# Fitting a Nanobody to a Greasy Strip Among Acids on an OB-Fold

Some protein surfaces ask for two kinds of chemistry at once. This one offers a nonpolar strip of leucine, isoleucine, valine, methionine and tyrosine, edged by glutamates and aspartates, with flat glycine stretches nearby. A binder has to cover the greasy part without burying an acid that has no partner.

The target is an OB-fold protein from Levilactobacillus, a small barrel of β-strands. The binder is a nanobody, which reaches it through three loops, CDR1, CDR2 and CDR3. All structures here are computer models, and each verdict on binding is read from those models; nothing was measured in a laboratory.

Target sequence: MSLDDFIGNPERYEGKNIKTSGTVSYIQRESDNNTMDYVVLNNSDDSAATVTEIEVEDMHDNHITEGDNITVEGGGLTQTVKLHGKTLKSDIIVDSVIVN

Starting nanobody: QVQLVESGGGLVQAGGSLRLSCAASGFTYFVWRMEWYRQAPGKEREGVASINWFGHGTRYADSVKGRFTISRDNAKNTVYLQMNSLKPEDTAVYYCNVFAAEYGQFSRAYWGQGTQVTVSA

Modelled complex:
């Protein structure tokens, strides 16, 4: 599915498996209980973004860095969270990730 | 308030079976992943099994593959560990671990208090 469809309609995908792609624009690494990194994915024209939550092991195994285009599959959620000065209104809890 | 209540531990003879349960309550949004960890005396805590929301993507430690089965009941927010063909080396405290989202917050890991499993020769 397109990232734009998810970001524009996160309530329609709440608790559902979704597969989508985007460009990594920001990574916040958590030092406490260090199991998940918070990764911001932008749509193709950088007009919208979602937060994703990716296991540290998957981040390392796939060498994910800012600027990468990645495909994620996981659970879609409606959220309102603030990250790196931006308010993000959707989230994906990632089960699997690949770098395109 | 979030509560994780493990049950089903106990003393069992080698070759026997136990079924562990972990009931998760107090979550107001989404429980994505549920896991079992164990820790034997003098050893580091190790992952045993995990299961995601859809019941797919199960993972098992090599030492328990074919003997243990993880499952979950999403209506009850409860994860189970069916442990068959138990060996003395399975003796440990077994911990429930839950990843859950709350509205307005990132996902957090929650840990239970643990349940003792003792397998006698």
């Amino acid at each position: 599915m397109s990232l734009d469809d998810f970001i524009g309609n996160p309530e329609r995908y709440e608790g559902k498996n979704i597969k989508t792609s985007g460009t990594v624009s920001y990574i916040q690494r958590e030092s406490d209980n260090n199991t998940m990194d918070y990764v911001v994915l932008n749509n193709s024209d950088d007009s919208a973004a979602t937060v994703t939550e990716i296991e540290v092991e998957d981040m390392h195994d796939n060498h994910i860095t800012e600027g990468d285009n990645i495909t994620v599959e996981g659970g879609g959620l409606t959220q309102t969270v603030k990250l790196h000065g931006k308010t993000l209104k959707s989230d994906i809890i990632v089960d699997s990730v690949i770098v395109n | 308030q979030v509560q994780l209540v493990e049950s089903g531990g106990g003393l069992v003879q080698a070759g026997g079976s136990l079924r562990l349960s972990c009931a998760a309550s107090g979550f107001t949004y989404f429980v994505w992943r549920m896991e079992w960890y164990r820790q034997a005396p003098g050893k580091e805590r190790e992952g045993v099994a995990s299961i995601n929301w859809f019941g797919h993507g199960t993972r098992y430690a090599d030492s328990v593959k074919g003997r243990f089965t993880i499952s979950r009941d999403n209506a009850k927010n409860t994860v189970y560990l069916q442990m068959n063909s138990l060996k003395p080396e399975d003796t440990a405290v077994y911990y429930c671990n839950v990843f859950a989202a709350e509205y307005g917050q990132f996902s957090r890991a929650y840990w239970g208090q643990g349940t003792q499993v003792t397998v006698s020769a």

Residues are numbered sequentially along each chain as shown, not by an antibody scheme. Each step changes the template, meaning the best design so far.

## CDR3 beside Glu53 and Gln79

The first step makes three changes in CDR3, A101P/E102L/S107G, and is expected to reduce affinity. In the template, Ser107 hydrogen-bonds to the target's Glu53 through both backbone and side chain, while the backbone of Glu102 bonds to target Gln79. The model finds no reliable placement for the variant, so its new contacts can't be read. Glycine has no side chain to offer Glu53, which may contribute. The template stays.

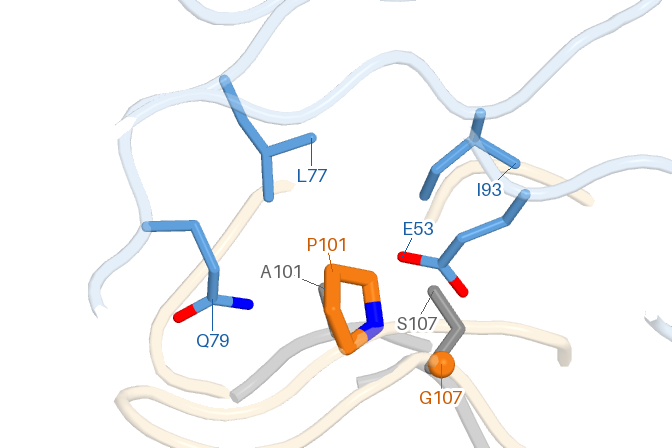
A101P and S107G near target Glu53, Leu77, Gln79 and Ile93, with the old side chains in gray, the new ones in orange and the target in blue. The close-ups each come from a single predicted structure, whose polar contacts are dashed; the description keeps to bonds found in a majority of the models.

Next comes E102M/F106Y, also predicted to be harmful. Phe106 sits in the greasy strip, against Tyr38, Val51, Val81 and Leu83 of the target. Tyrosine keeps the ring but adds a polar hydroxyl, which probably suits such nonpolar surroundings less well. The pose is again unreliable, and the two changes can't be separated. Neither is kept.

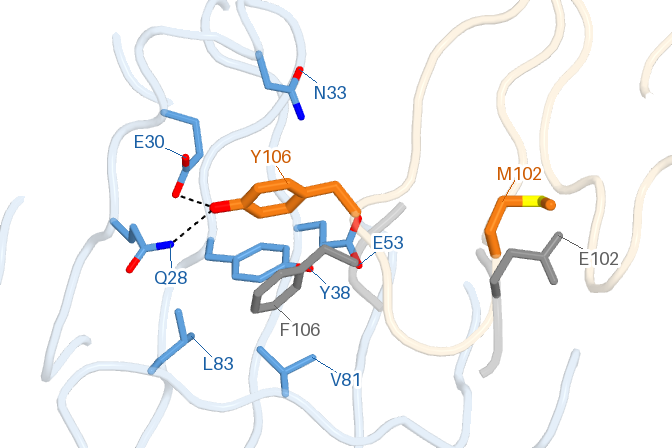
F106Y and E102M, with target residues including Tyr38, Glu53, Val81 and Leu83.

## CDR1 and CDR2 around Gly15 and Asp95

F30L/S107P pairs a CDR1 change with one in CDR3, and it is expected to weaken binding. Phe30 lies on target Gly15, Leu77 and Ile93; leucine is still greasy but smaller and not aromatic. Proline at 107 has no side-chain hydroxyl and no backbone N–H, so it can't reproduce all of serine's bonding to Glu53. That is a plausible reason, though the model gives no dependable pose to check it against. The template is unchanged.

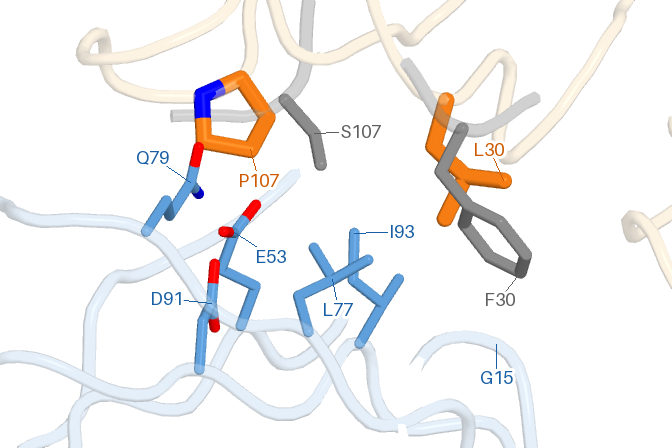
F30L and S107P, with target Gly15, Glu53, Leu77 and Ile93 among the residues drawn.

The following step, N52R/F54L, changes two CDR2 residues and is predicted to be helpful. Asn52 made one hydrogen bond to target Asp95. Arg52 instead forms salt bridges with Glu55 and Asp58 and bonds to the backbone of Asp95, a natural match of positive charge to an acidic patch. Leu54 trades Phe54's contact with Lys16 for contacts with Glu73 and Asp95, and its backbone bonds to Asp95. The whole pose shifts, so the credit belongs to the pair. Both changes enter the template.

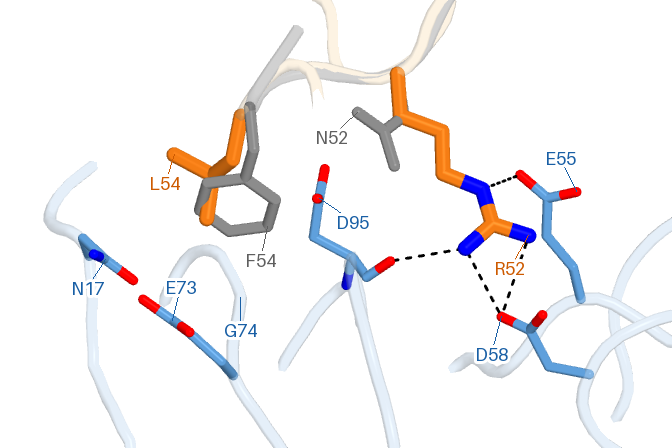
N52R and F54L beside target Asn17, Glu55, Asp58, Glu73 and Asp95, with the old binder laid onto the new pose.

F30V/G104Y is predicted to be harmless, leaving affinity about where it was. Val30 keeps only a slight touch on target Gly15, having lost Gly75 and Ile93. At 104, the backbone bond to Gln79 disappears while the new tyrosine rests on Thr80. Losses and gains may roughly cancel. With no advantage, neither change is carried forward.

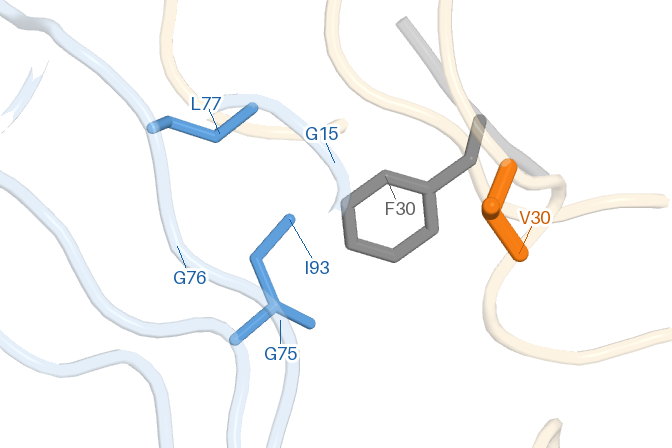
F30V, with target Gly15, Gly75, Leu77 and Ile93 among the residues drawn.

## The CDR3 tip and Trp53

Y103P/F106M stays within CDR3 and is expected to enhance affinity. Met106 covers the same target residues as Phe106 did: Tyr38, Val51, Glu53 and Val81. Its flexible, nonpolar chain may simply fit the strip better than a rigid ring. Position 103 touches the target only lightly before and after, yet proline could still influence the loop, so the credit is shared. Both changes join the template.

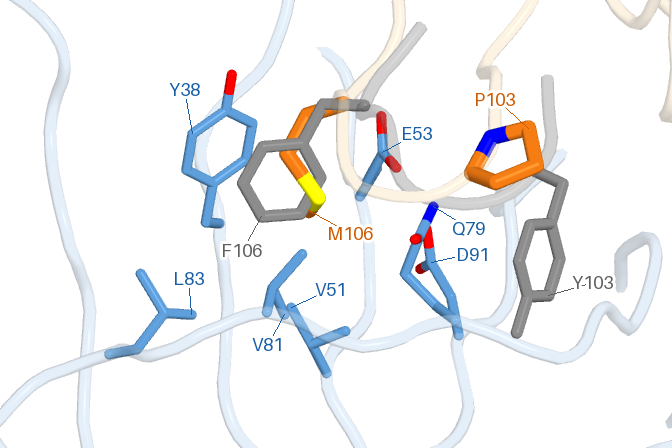
F106M and Y103P, with target Tyr38, Val51, Glu53, Gln79 and Val81 among the residues drawn.

Y29F/W53Y alters one aromatic residue in CDR1 and one in CDR2, and it is predicted to be strongly harmful. Tyr29 lies against target Glu14 and Leu77 and bonds to the backbone of Thr78; phenylalanine has no hydroxyl with which to make that bond. Trp53 spreads over Gly15, Lys16, Asn17, Gly74 and Gly75, a broad area for the smaller tyrosine to cover. No trustworthy pose emerges, and the template stands.

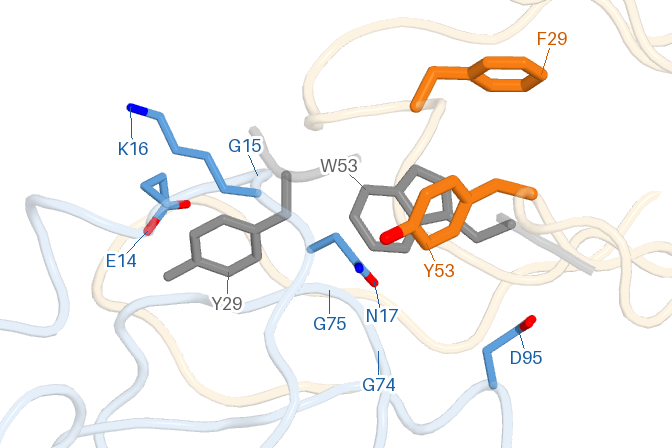
Y29F and W53Y, with target Glu14, Gly15, Asn17, Gly74, Gly75 and Asp95 among the residues drawn.

With F99L/A109E, predicted affinity barely moves. Phe99 rested on target Thr35, whereas Leu99 rests on Met36, one greasy contact in place of another. Ala109 had no steady contact, and Glu109 only grazes Thr35. Such modest changes in contact fit a neutral result. The template keeps Phe99 and Ala109.

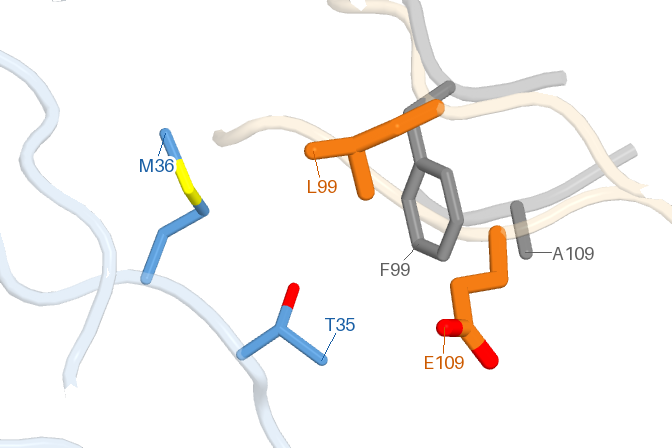
F99L and A109E near target Thr35 and Met36.

Y29H/W53K/M106W touches all three loops and is expected to reduce affinity. His29 still lies on Glu14 and Leu77 but loses the bond to Thr78. Lys53 keeps its backbone bond to Asp95 while giving up the wide contact with the glycines, perhaps the costliest loss. Trp106 meets the same four target residues as methionine, so its contact list alone reveals no fault. The step is dropped as a whole.

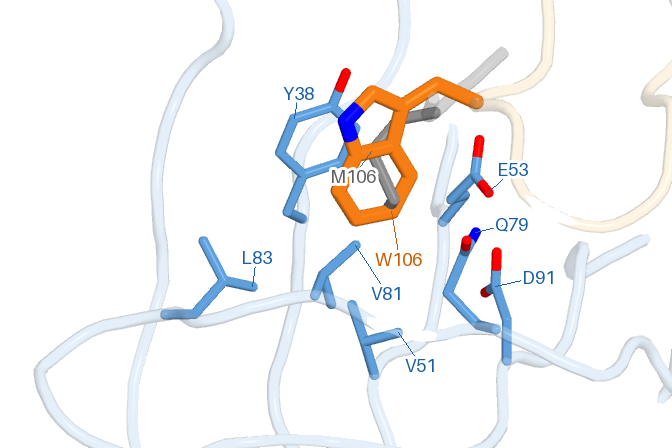
M106W, with target Tyr38, Val51, Glu53 and Val81 among the residues drawn.

## Positions 54 and 107

L54K/S107D is predicted to be harmful. Lys54 stays on target Asn17 and Asp95 but leaves Glu73. Asp107 gives up both bonds to Glu53 and finds Asn34 instead, while its negative charge now sits close to that of Glu53. This repulsion is a likely part of the problem, although the lysine may contribute too. The template remains as it was.

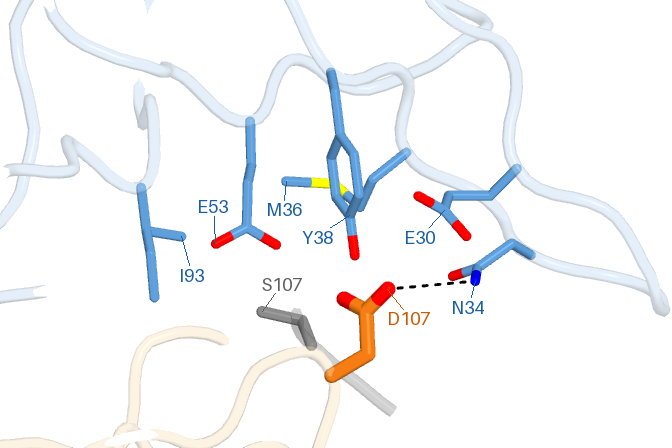
S107D, with target Asn34, Tyr38, Glu53 and Ile93 among the residues drawn.

L54E/G104P is expected to reduce affinity sharply. Leu54 touched Asn17, Glu73 and Asp95; Glu54 has no steady contact at all, as might be expected of an acid facing acids. At 104, proline also loses the backbone bond to Gln79, so the damage can't be pinned on one change. Neither is adopted.

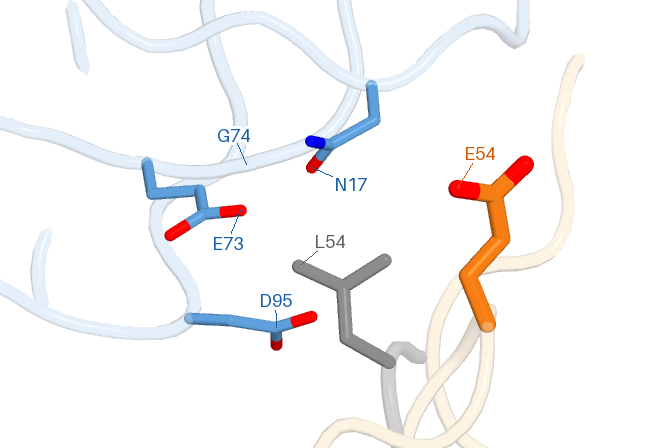
L54E near target Asn17, Glu73, Gly74 and Asp95.

L54K/S107L returns to lysine at 54 with a different partner, and it is predicted to be strongly harmful. Lys54 makes the same contacts as it did beside Asp107, so the comparison isolates position 107: leucine is predicted to be worse there than aspartate. Leu107 rests on target Ile93 but makes no bond to Glu53, and greasy contact seems a poor substitute for that polar link. The template holds.

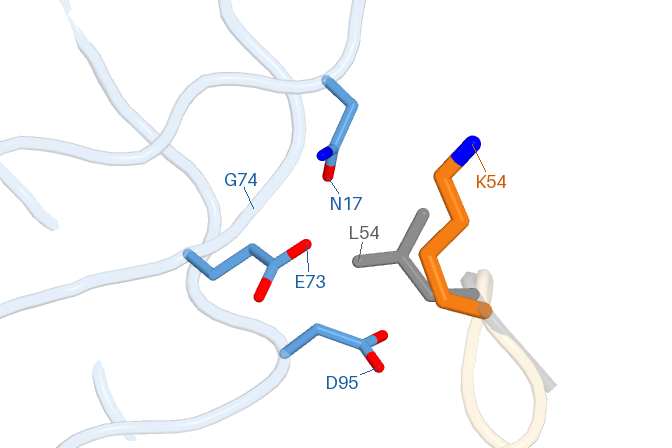
L54K near target Asn17, Glu73, Gly74 and Asp95.

## The acidic corner and the Leu77 edge

R52K/W53S, a neighboring pair in CDR2, is expected to weaken binding. Lys52 preserves the salt bridges with Glu55 and Asp58 and the bond to the backbone of Asp95, losing only some packing on Glu55. Ser53, by contrast, has no steady contact where tryptophan had covered a wide area. That makes the small serine the likelier culprit, without proving it. Arg52 and Trp53 stay.

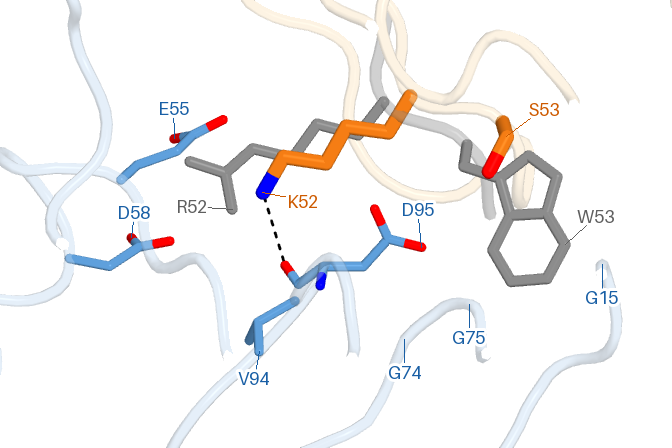
R52K and W53S, with target Gly15, Glu55, Asp58, Gly74 and Asp95 among the residues drawn.

Y29P/A101S/E102I spans CDR1 and CDR3 and is predicted to be harmful. Pro29 still lies on Glu14 and Leu77 and adds Gly15, but it can't make tyrosine's side-chain bond to Thr78. Ser101 touches the target as lightly as alanine did, and position 102 loses its backbone bond to Gln79. Fewer polar links may explain the drop, with no single change to blame. The template is kept.

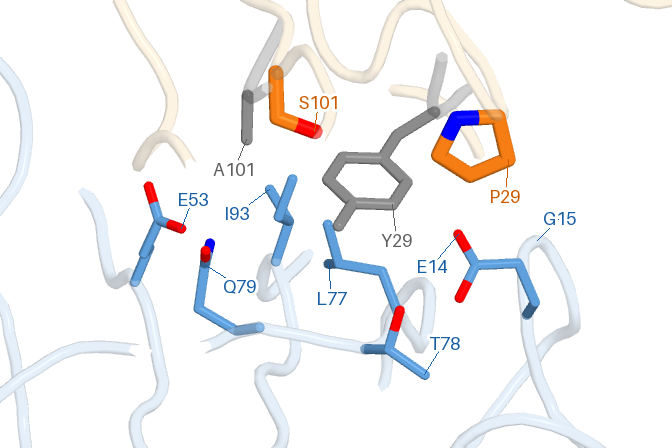
Y29P and A101S, with target Glu14, Gly15, Leu77 and Ile93 among the residues drawn.

Y29E/G104A is expected to reduce affinity greatly. Glutamate at 29 would bring a negative charge toward target Glu14 and remove the ring from Leu77, a poor match on both counts. The model gives no firm pose, and alanine at 104 may also play a part. Both changes are set aside.

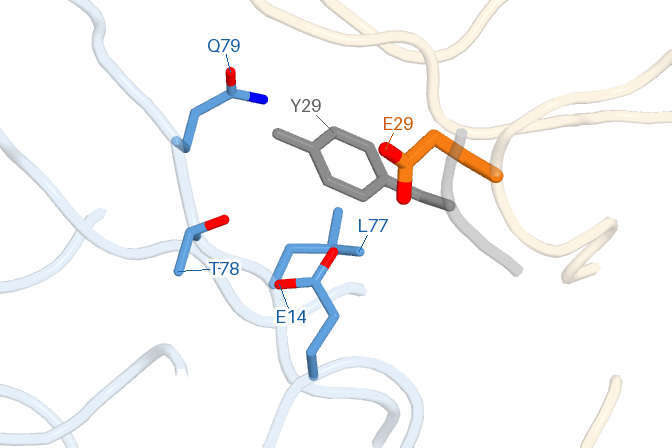
Y29E near target Glu14, Leu77, Thr78 and Gln79.

## Across the three loops

F30H/F99L/A109E joins a CDR1 change to a CDR3 pair already tried on this same template, and it is predicted to be strongly helpful. Since F99L/A109E alone was neutral, the gain comes from adding F30H, at least in the presence of that pair. The contacts don't explain it: His30 merely grazes target Gly15, where Phe30 also met Gly75, Leu77 and Ile93. Elsewhere, Glu109 now hydrogen-bonds to Thr35, and Met106 reaches Gln79. All three changes enter the template.

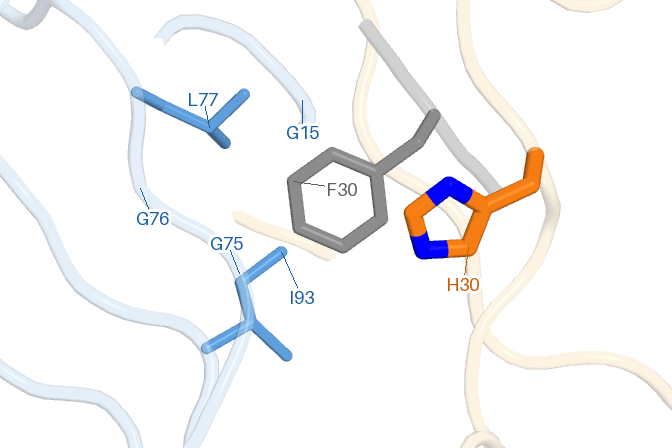
F30H, with target Gly15, Gly75, Leu77 and Ile93 among the residues drawn.

R52K/L99Y/Q105I is predicted to be strongly harmful. Yet Lys52 holds salt bridges with Glu55 and Asp58, Tyr99 touches both Thr35 and Met36, and Ile105 retains its backbone bond to Gln79. The contacts look largely intact, so they offer no clear reason for the fall. The template is unchanged.

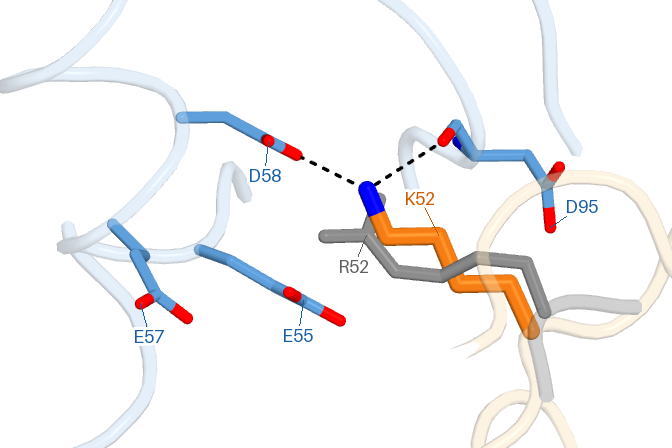
R52K near target Glu55, Glu57, Asp58 and Asp95.

Y29W/L54Y/S107K again changes all three loops, and it is expected to cut affinity severely. Tyr29 now hydrogen-bonds to Glu14, Leu54 nestles among Asn17, Glu73 and Asp95, and Ser107 holds Glu53. Three substitutions with bulkier side chains may be hard to fit together, but without a reliable pose the cause stays open. None is kept.

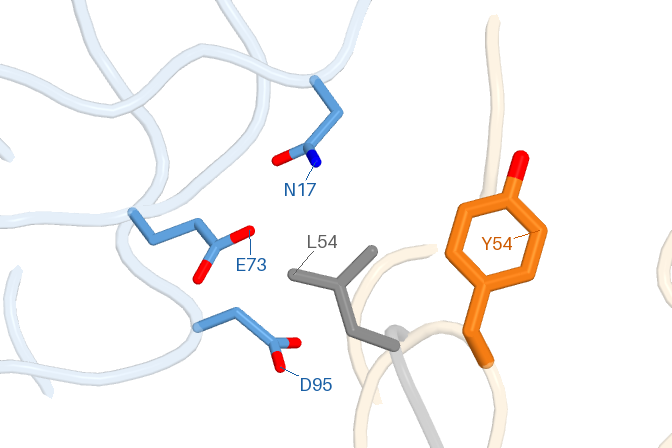
L54Y near target Asn17, Glu73 and Asp95, with the variant laid onto the earlier design's pose.

## The finished complex

The overall best is therefore the design from the F30H/F99L/A109E step, which also carries N52R, F54L, Y103P and F106M. Its affinity is predicted to be far better than the start's, and its modelled interface is confident.

Final nanobody: QVQLVESGGGLVQAGGSLRLSCAASGFTYHVWRMEWYRQAPGKEREGVASIRWLGHGTRYADSVKGRFTISRDNAKNTVYLQMNSLKPEDTAVYYCNVLAAEPGQMSREYWGQGTQVTVSA

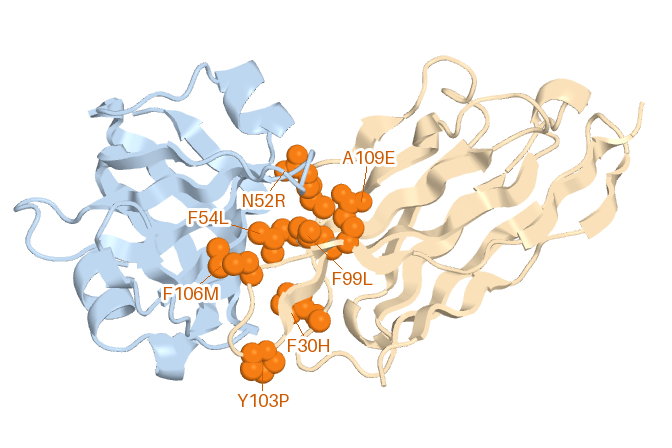
The whole final complex, with the target in pale blue, the binder in pale orange and the side chains that differ from the start as orange spheres.

## What this target wants from a binder

For the acidic corner, the predictions favor positive charge. Arg52 faces Asp58 and Asp95, while Arg33 and Arg59, never varied, pair with Glu55 and Glu57. Lysine at 52 kept the salt bridges but appeared only in losing combinations.

On the greasy strip, they favor a flexible, nonpolar side chain: Met106 on Tyr38 and Val51. Tyrosine and tryptophan there came only in weaker combinations. Leu99 is a comfortable fit on Met36, though swapping it in was neutral when paired with A109E.

Along the glycines and Asn17, they favor a broad Trp53 and a compact, nonpolar Leu54. Lysine, glutamate and tyrosine at 54 all sat in losing sets, as did every replacement for Trp53.

Tyr29 is best left alone, since its ring covers Leu77 and its hydroxyl can form hydrogen bonds; five replacements all fell short, always alongside other changes. Position 30 is more tolerant, and histidine is favored there for reasons the contacts don't show.

Finally, the predictions favor a small polar Ser107 to hold Glu53. Glycine, proline, aspartate, leucine and lysine all came with losses, and leucine looked worse than aspartate in a matched comparison. The backbone links to Gln79 seem worth protecting, but their individual value was never isolated. Above all, avoid placing negative charge beside Glu14, Glu53, Glu73 or Asp95.